# A nanobody against a PqqD family protein, replacement by replacement

The target was a PqqD family protein, or possibly one domain of it, from a bacterium of the Terrabacteria group.

Target sequence: MKIKKGFVLRDVAGRSVVVATGAAAKKFRGMIMLNDTGKEIWIRLQKGMDQEEIIRSMAEDYEVSEEKVTADVQSLIGQMQENGFLEE

Starting nanobody sequence: QLQLVESGGGLVQPGGSLRLSCEASGFTFSTYAMYWYRQAPGKQRELVAFIYSSGSTIYADSVKGRFTISRDNAKNTVYLQMNSLRPEDTAIYYCAKLDVYPFYTISYWGKGTPVTVSS

The two are predicted to dock like this:
């Protein structure tokens, strides 16, 4: 599972923001604002981790149960898939 | 297939009024909060007004008492009634949908509708 080309993570006024560039910007008029945890999810997606790997990695790194992070990770990934941000 | 289409902008004299409309499609409109943003040339985007799915509203201080945001869930439309317009209100106005999650938010916006307030 991999983020499509053209989505760039940037620091804007101390916030982590993902914007679309080039051809991707023609399909997505918007931006994604990430808190620190959301940034960690995004970085893992850029590395090519799948959903289970992300959930396990996040749960371990933040010392919380996989159950507590699963809904949020699944929701972000699902939304990214629906908007066409992920490679098939 | 998410679409937000703004309309109703134009040229108006100071003190005049305009009503902007934003027709939404591709999502369950009634369950989401909606916003209007504006951006003047050379400036950052500015939040103008926000309306919760419940109908509750928040306004930027610069427009309180002059602008009214509203929604019609049956028509999948959000409105911005702009009264007592000033030259400082000149900008492109964007309708936006905000998705909020514990770790991230996603904003989507339309192409915008230009508003010019000039003598």
């Amino acid at each position: 599972m991999k983020i499509k080309k053209g989505f760039v993570l940037r620091d804007v006024a101390g916030r982590s923001v993902v914007v679309a560039t080039g051809a991707a910007a023609k399909k997505f008029r918007g931006m994604i604002m990430l808190n620190d945890t959301g940034k960690e999810i995004w970085i893992r997606l850029q590395k090519g981790m799948d959903q289970e790997e992300i959930i396990r990695s996040m749960a371990e790194d933040y010392e919380v149960s996989e159950e507590k992070v699963t809904a949020d990770v699944q929701s972000l990934i699902g939304q990214m898939q629906e908007n066409g941000f992920l490679e098939e | 297939q998410l679409q937000l289409v703004e309309s109703g902008g134009g040229l108006v004299q100071p003190g005049g009024s305009l009503r902007l409309s934003c027709e939404a499609s591709g999502f369950t409109f009634s369950t989401y909060a909606m916003y209007w943003y504006r951006q003047a040339p050379g400036k950052q985007r500015e939040l103008v007004a926000f309306i919760y799915s419940s109908g509750s509203t928040i306004y930027a201080d610069s427009v309180k008492g002059r602008f009214t945001i509203s929604r019609d869930n049956a028509k999948n439309t959000v409105y911005l009634q702009m009264n007592s317009l000033r030259p400082e209100d000149t900008a492109i106005y964007y309708c936006a949908k905000l998705d909020v999650y514990p770790f991230y938010t996603i904003s989507y916006w339309g192409k915008g509708t230009p508003v010019t307030v000039s003598s």

The site on the target comprised a strand from Gly30 to Leu34, loop residues including Phe28, Arg29, Asn35 and Phe85, and helical residues including Thr37, Asp72, Leu76, Gln79 and Asn83. The nanobody laid its third binding loop, CDR3, along that strand through backbone hydrogen bonds. Residues are numbered sequentially along each chain, not by an antibody scheme.

None of these binders was made or tested; structures and outcomes alike were computed.

## Tyrosine in place of Asp99

The first mutant altered the binder's Asp99, a CDR3 residue with no steady target contact. Tyrosine there was a predicted loss for binding. The mutant could not be placed reliably on the target, so contacts offered no explanation, and the starting design remained the running best.

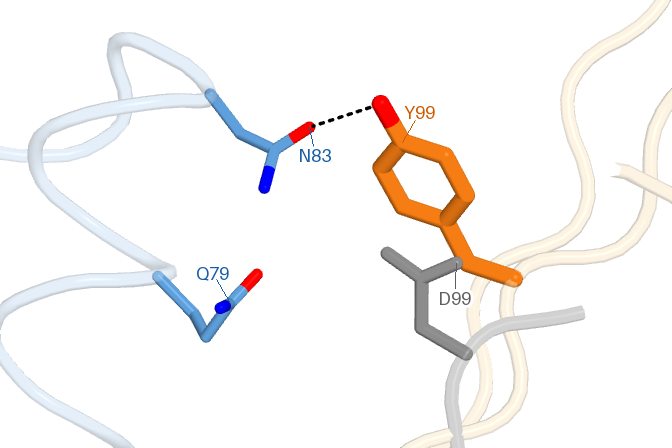
Tyrosine (orange) in place of the binder's Asp99 (gray), with target residues Gln79 and Asn83 in blue. Throughout, dashed lines are the polar contacts of just the one model drawn; the text goes by what most predictions agree on, which may be fewer bonds.

## Lysine in place of Tyr104

Further along CDR3, Tyr104 rested against the target's Leu34 and Leu76. Carrying lysine there, the binder was predicted to bind far worse than the running best. No dependable bound structure emerged. Burying a charge means stripping away its water, and leucines probably offered nothing in return.

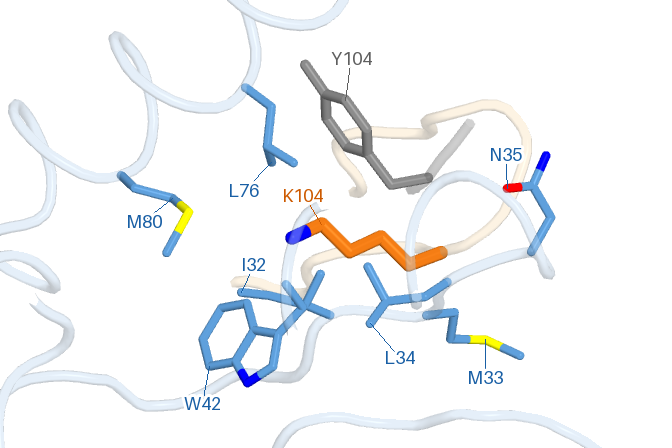
Lysine in place of Tyr104, overlaid on the earlier design's pose, with target residues including Leu34 and Leu76.

## Histidine in place of Phe103

Phe103 of CDR3 made a backbone-to-backbone hydrogen bond with the target's Asn35 and touched its Asn35, Thr37 and Asp72. Grafting histidine onto the running best here improved its modelled grip, and the replacement was carried forward.

Histidine kept those contacts and added hydrogen bonds to Asn35 and Asp72. A smaller side chain may have suited this polar patch better than a phenyl ring, so the new bonds were not necessarily the cause.

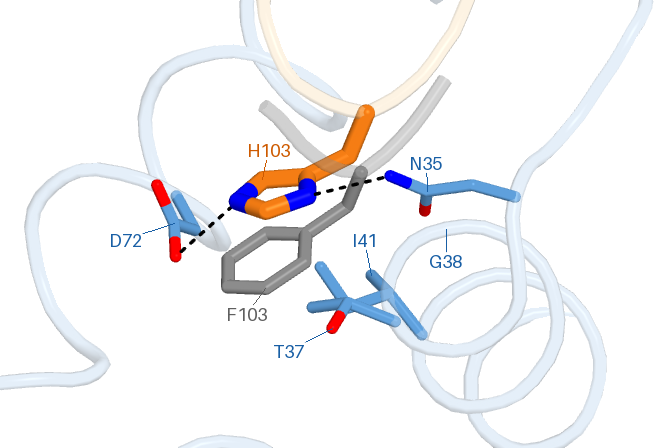
Histidine in place of Phe103, with target residues including Asn35, Thr37 and Asp72.

## Arginine in place of Ile106

Ile106, also in CDR3, lay against the target's Phe28 and Ile32. According to the structural model, arginine there greatly decreased binding. The mutant's position on the target was uncertain, but a long, charged side chain was probably a poor partner for these nonpolar residues.

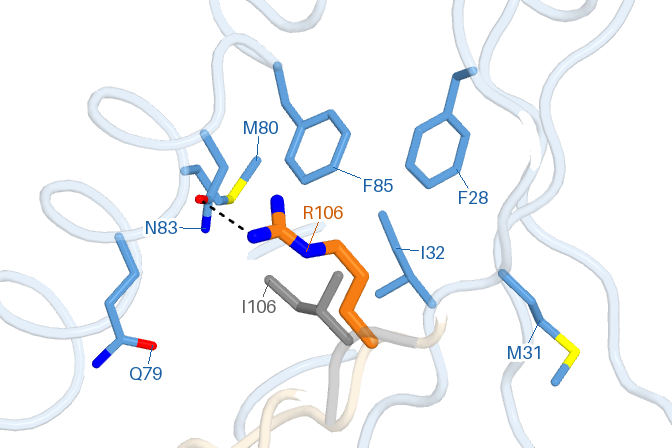
Arginine in place of Ile106, with target residues including Phe28, Ile32 and Phe85.

## Phenylalanine in place of Ile106

This mutant gave the same binder position, beside the target's Phe28 and Ile32, an aromatic ring. Phenylalanine was a predicted loss for binding.

The ring touched the target's Ile32, Asn83 and Phe85 but not Phe28. Meanwhile the binder's Tyr108 lost its hydrogen bond to Asn83 and met the target's Arg29. The rigid ring may have been too bulky to settle in without disturbing its surroundings.

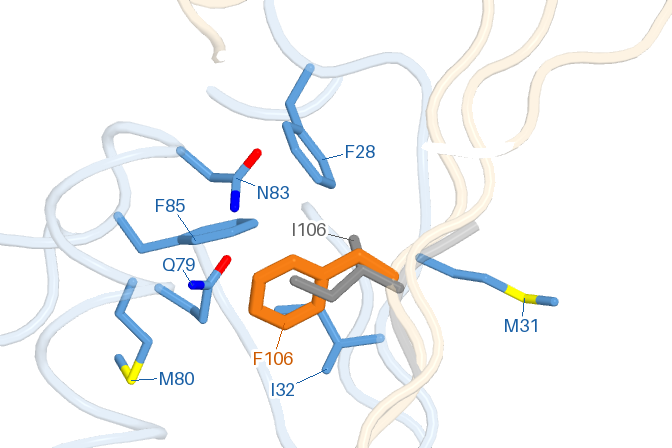
Phenylalanine in place of Ile106, with target residues including Phe28, Ile32, Asn83 and Phe85.

## Arginine in place of Tyr104

In the running best, which now carried His103, Tyr104 hydrogen-bonded to the backbone and side chain of the target's Ser75 and touched its Ser75, Leu76 and Gln79. Carrying arginine instead, the binder was expected to bind far worse. No trustworthy placement was found. As with lysine, a charge near the target's leucines was the likely problem.

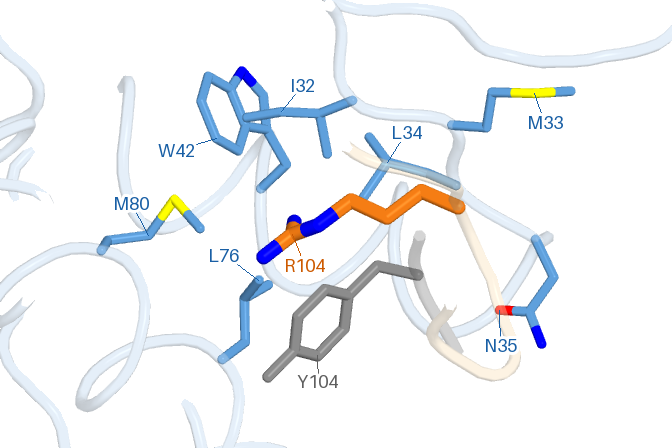
Arginine in place of Tyr104, overlaid on the earlier design's pose, with target residues including Ile32, Leu34 and Leu76.

## Leucine in place of Ile106

The binder's Ile106, still against the target's Phe28 and Ile32, was exchanged for its isomer. Grafting leucine onto the running best left its predicted grip about the same, and isoleucine stayed.

Leucine touched the target's Ile32, Asn83 and Phe85, just as phenylalanine had. Their different outcomes suggested that size and shape mattered more than contact with Phe28.

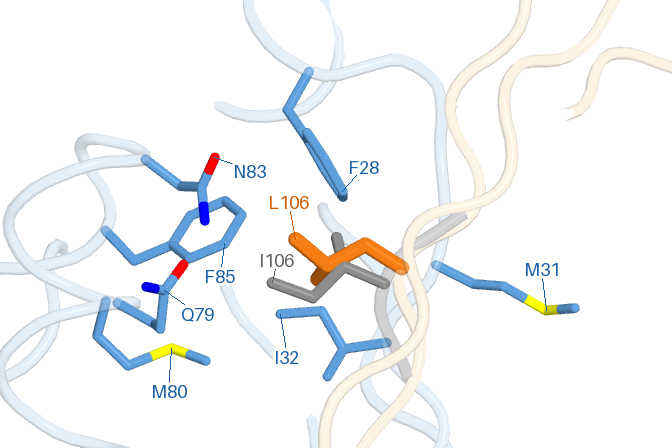
Leucine in place of Ile106, with target residues including Ile32, Asn83 and Phe85.

## Isoleucine in place of Tyr104

This replacement removed the binder tyrosine that bonded to the target's Ser75 and leaned on its Leu76 and Gln79. According to the structural model, isoleucine increased binding, and it joined His103 in the running best.

Ile104 kept contact with Leu76 and Gln79 and reached the target's Ile32 and Leu34. The binder's Ile106 left Ile32 and met the target's Asn83. Nonpolar packing between strand and helix apparently outweighed the lost hydrogen bonds.

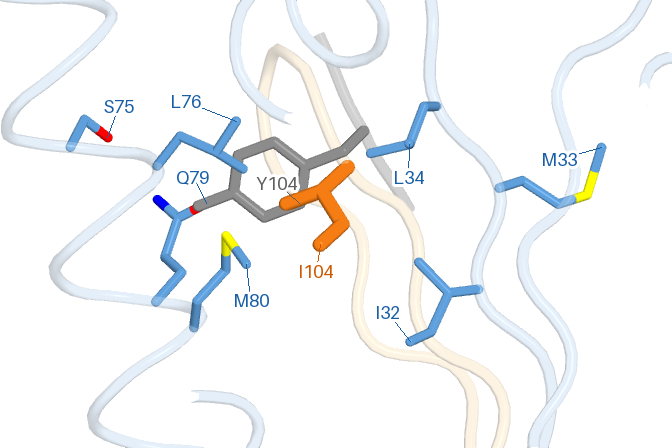
Isoleucine in place of Tyr104, with target residues including Ile32, Leu34, Leu76 and Gln79.

## Threonine in place of His103

Besides its backbone bond, the binder's His103 hydrogen-bonded to the target's Asn35 and Asp72 and lay against both and Thr37. Threonine there was roughly binding-neutral in the prediction, so histidine stayed.

Thr103 retained the backbone bond and touched Thr37 and Asp72, suggesting that histidine's extra bonds were dispensable. Elsewhere, the binder's Trp109 gained a backbone hydrogen bond to the target's Arg29, while the binder's Ile106 parted from the target's Asn83.

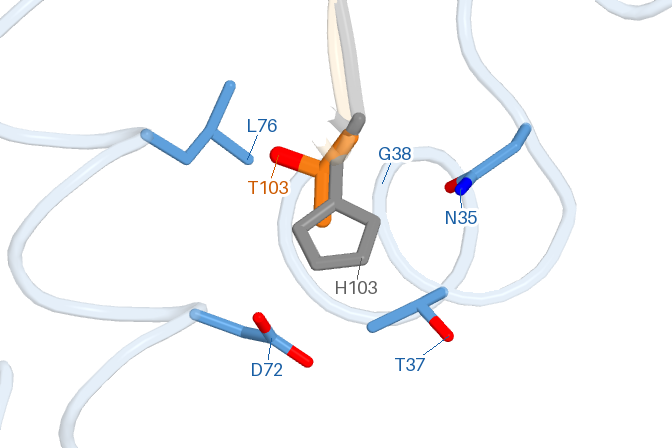
Threonine in place of His103, with target residues including Asn35, Thr37 and Asp72.

## Glycine in place of His103

Glycine removed the binder side chain that met the target's Asn35, Thr37 and Asp72. Carrying it, the binder was predicted to bind worse than the running best.

Gly103 kept only the backbone bond to Asn35. The binder's Pro102 lost its own bond to Asn35, although its Ile104 reached the target's Met80. Lost packing, perhaps with a more flexible loop, was the likely cost.

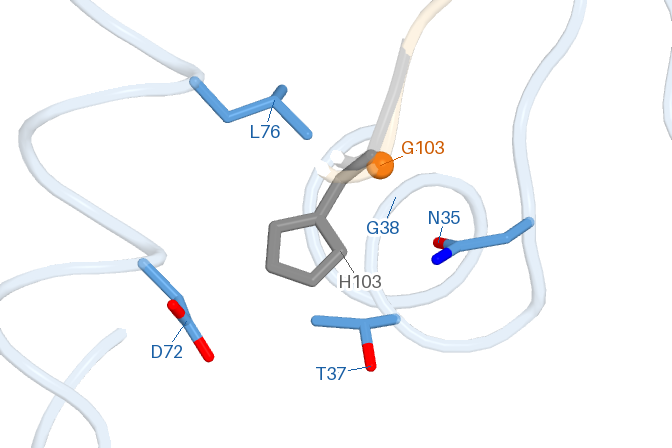
Glycine in place of His103, with target residues including Asn35, Thr37 and Asp72.

## Valine in place of His103

Next, a branched hydrocarbon replaced the binder histidine that bonded to the target's Asn35 and Asp72. Grafting valine onto the running best left its computed grip essentially unchanged, and it was not adopted.

Val103 held the backbone bond and touched the target's Asn35, Thr37, Gly38, Asp72 and Leu76. The binder's Ile106 traded the target's Asn83 for Ile32, and the binder's Tyr108 settled against Asn83. Close packing seemed able to substitute for side-chain hydrogen bonds.

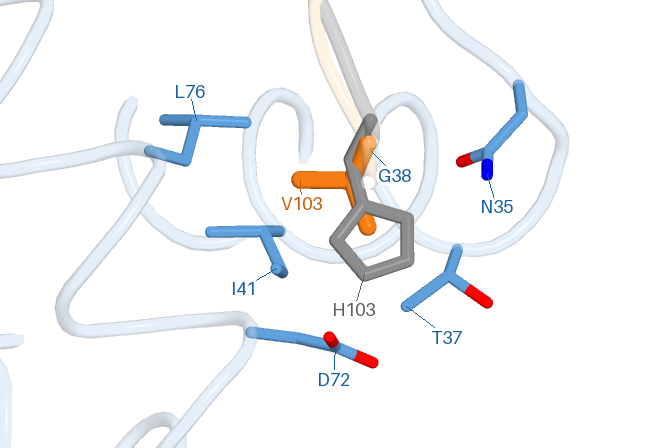
Valine in place of His103, with target residues including Asn35, Thr37, Gly38, Asp72 and Leu76.

## Arginine in place of Ile106, alongside Ile104

With Ile104 present, the binder's Ile106 touched the target's Phe28, Asn83 and Phe85. According to the structural model, arginine in this setting sharply decreased binding. Again no reliable complex emerged, and the surroundings were presumably still too nonpolar for a charge.

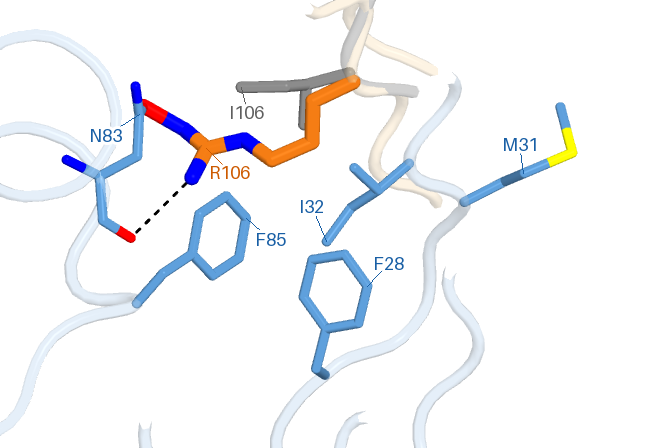
Arginine in place of Ile106, with target residues including Phe28, Asn83 and Phe85.

## Alanine in place of His103

Alanine put a methyl group where the binder's histidine had met the target's Asn35, Thr37 and Asp72. The replacement was a predicted loss for binding.

Ala103 preserved the backbone bond but packed only against Thr37, and the binder's Ile106 lost the target's Asn83 and Phe85. Like glycine, alanine was probably too small to span the patch to Asp72.

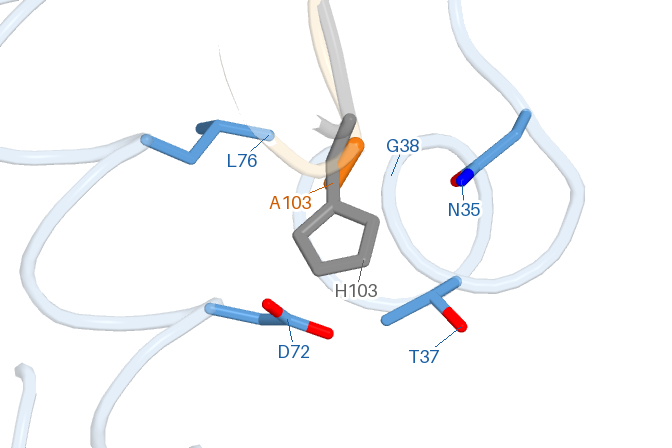
Alanine in place of His103, with target residues including Asn35, Thr37 and Asp72.

## Asparagine in place of His103

Here an amide replaced the binder ring that bonded to the target's Asn35 and Asp72. Carrying asparagine, the binder was expected to bind much like the running best, which kept histidine.

Asn103 reproduced histidine's hydrogen bonds and lay against the target's Asn35 and Thr37. An amide can both donate and accept hydrogen bonds, which plausibly made it a close mimic.

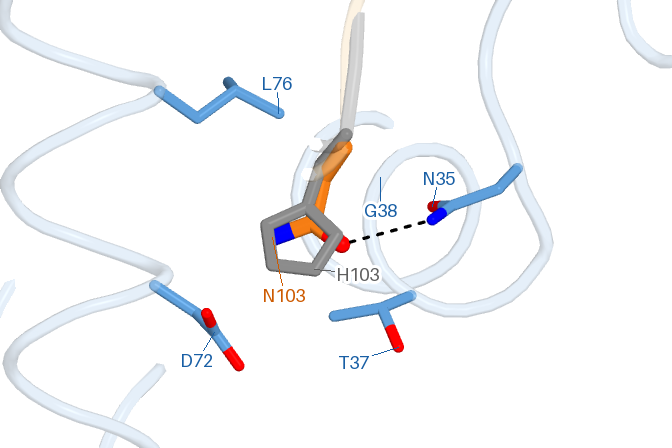
Asparagine in place of His103, with target residues including Asn35, Thr37 and Asp72.

## Glycine in place of Tyr32

The binder's Tyr32 sat in its first binding loop, CDR1, without lasting target contact. Grafting glycine onto the running best left its modelled grip about the same, and tyrosine was retained. Glycine made no steady contact either, so the position probably contributed little to the interface.

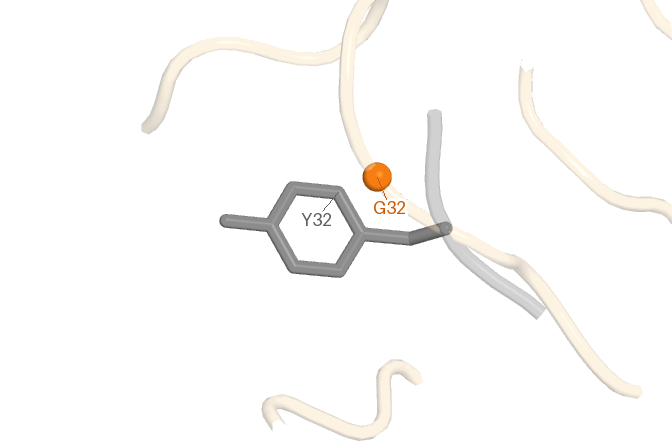
Glycine in place of the binder's Tyr32, with no target residue near enough to draw.

## Phenylalanine in place of Ser107

Ser107 of CDR3 met the target only through a backbone-to-backbone hydrogen bond with Met31. According to the structural model, phenylalanine there increased binding, and it entered the running best.

Phe107 kept the bond and laid its ring against the target's Met31 and Met33. Side chains alternate faces along a strand, placing these methionines together, opposite Ile32 and Leu34. The ring likely helped by covering nonpolar surface that serine could not reach.

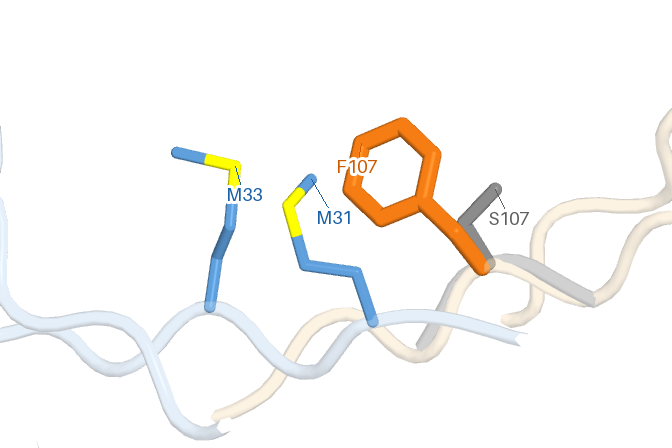
Phenylalanine in place of Ser107, with target residues Met31 and Met33.

## Phenylalanine in place of Tyr108

Tyr108 of CDR3 rested on the target's Phe28 and hydrogen-bonded to its Asn83. Phenylalanine, which lacks the hydroxyl, was predicted to be about binding-neutral, so tyrosine stayed. Phe108 still touched Phe28, suggesting that the lost bond had added little.

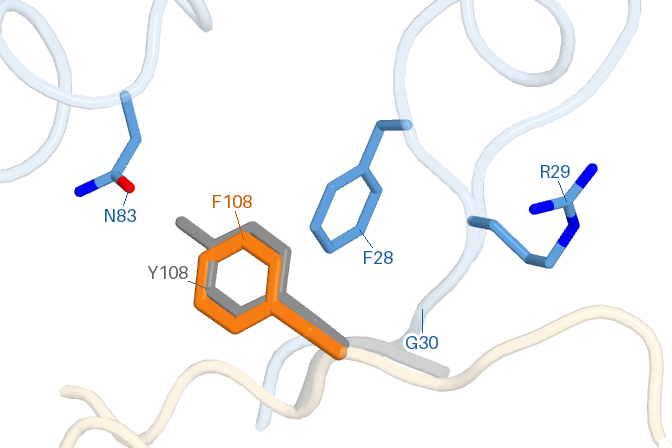
Phenylalanine in place of Tyr108, with target residues including Phe28 and Asn83.

## The final design

The overall best carried histidine in place of Phe103, isoleucine in place of Tyr104 and phenylalanine in place of Ser107. It was predicted to bind far better than the starting nanobody, and its interface was modelled with confidence.

Final sequence: QLQLVESGGGLVQPGGSLRLSCEASGFTFSTYAMYWYRQAPGKQRELVAFIYSSGSTIYADSVKGRFTISRDNAKNTVYLQMNSLRPEDTAIYYCAKLDVYPHITIFYWGKGTPVTVSS

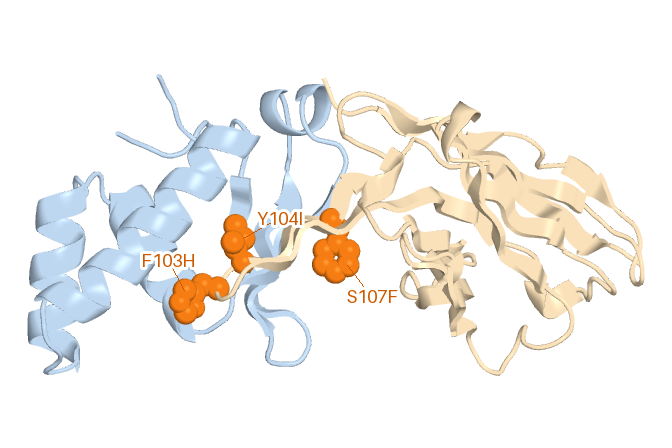
The whole final complex, with the target pale blue, the binder pale orange and the changed side chains as orange spheres.

## What this target wanted from a binder

The predictions favored a CDR3 paired with the target's strand, the backbones of binder positions 103, 105 and 107 and framework Trp109 bonding to the target's Asn35, Met33, Met31 and Arg29, respectively.

At binder position 103 they favored a moderately sized side chain reaching the target's Thr37 and Asp72, with histidine, asparagine, threonine and valine doing about equally well. They preferred isoleucine at 104, against the target's Ile32, Leu34 and Leu76; isoleucine or leucine at 106, near its Phe28 and Phe85; and phenylalanine at 107, across its Met31 and Met33. Either tyrosine or phenylalanine served at 108.

Above all, the predictions disfavored positive charge at binder positions 104 and 106. They also argued against phenylalanine at 103 or 106, glycine or alanine at 103, and, for reasons the contacts did not reveal, tyrosine at 99.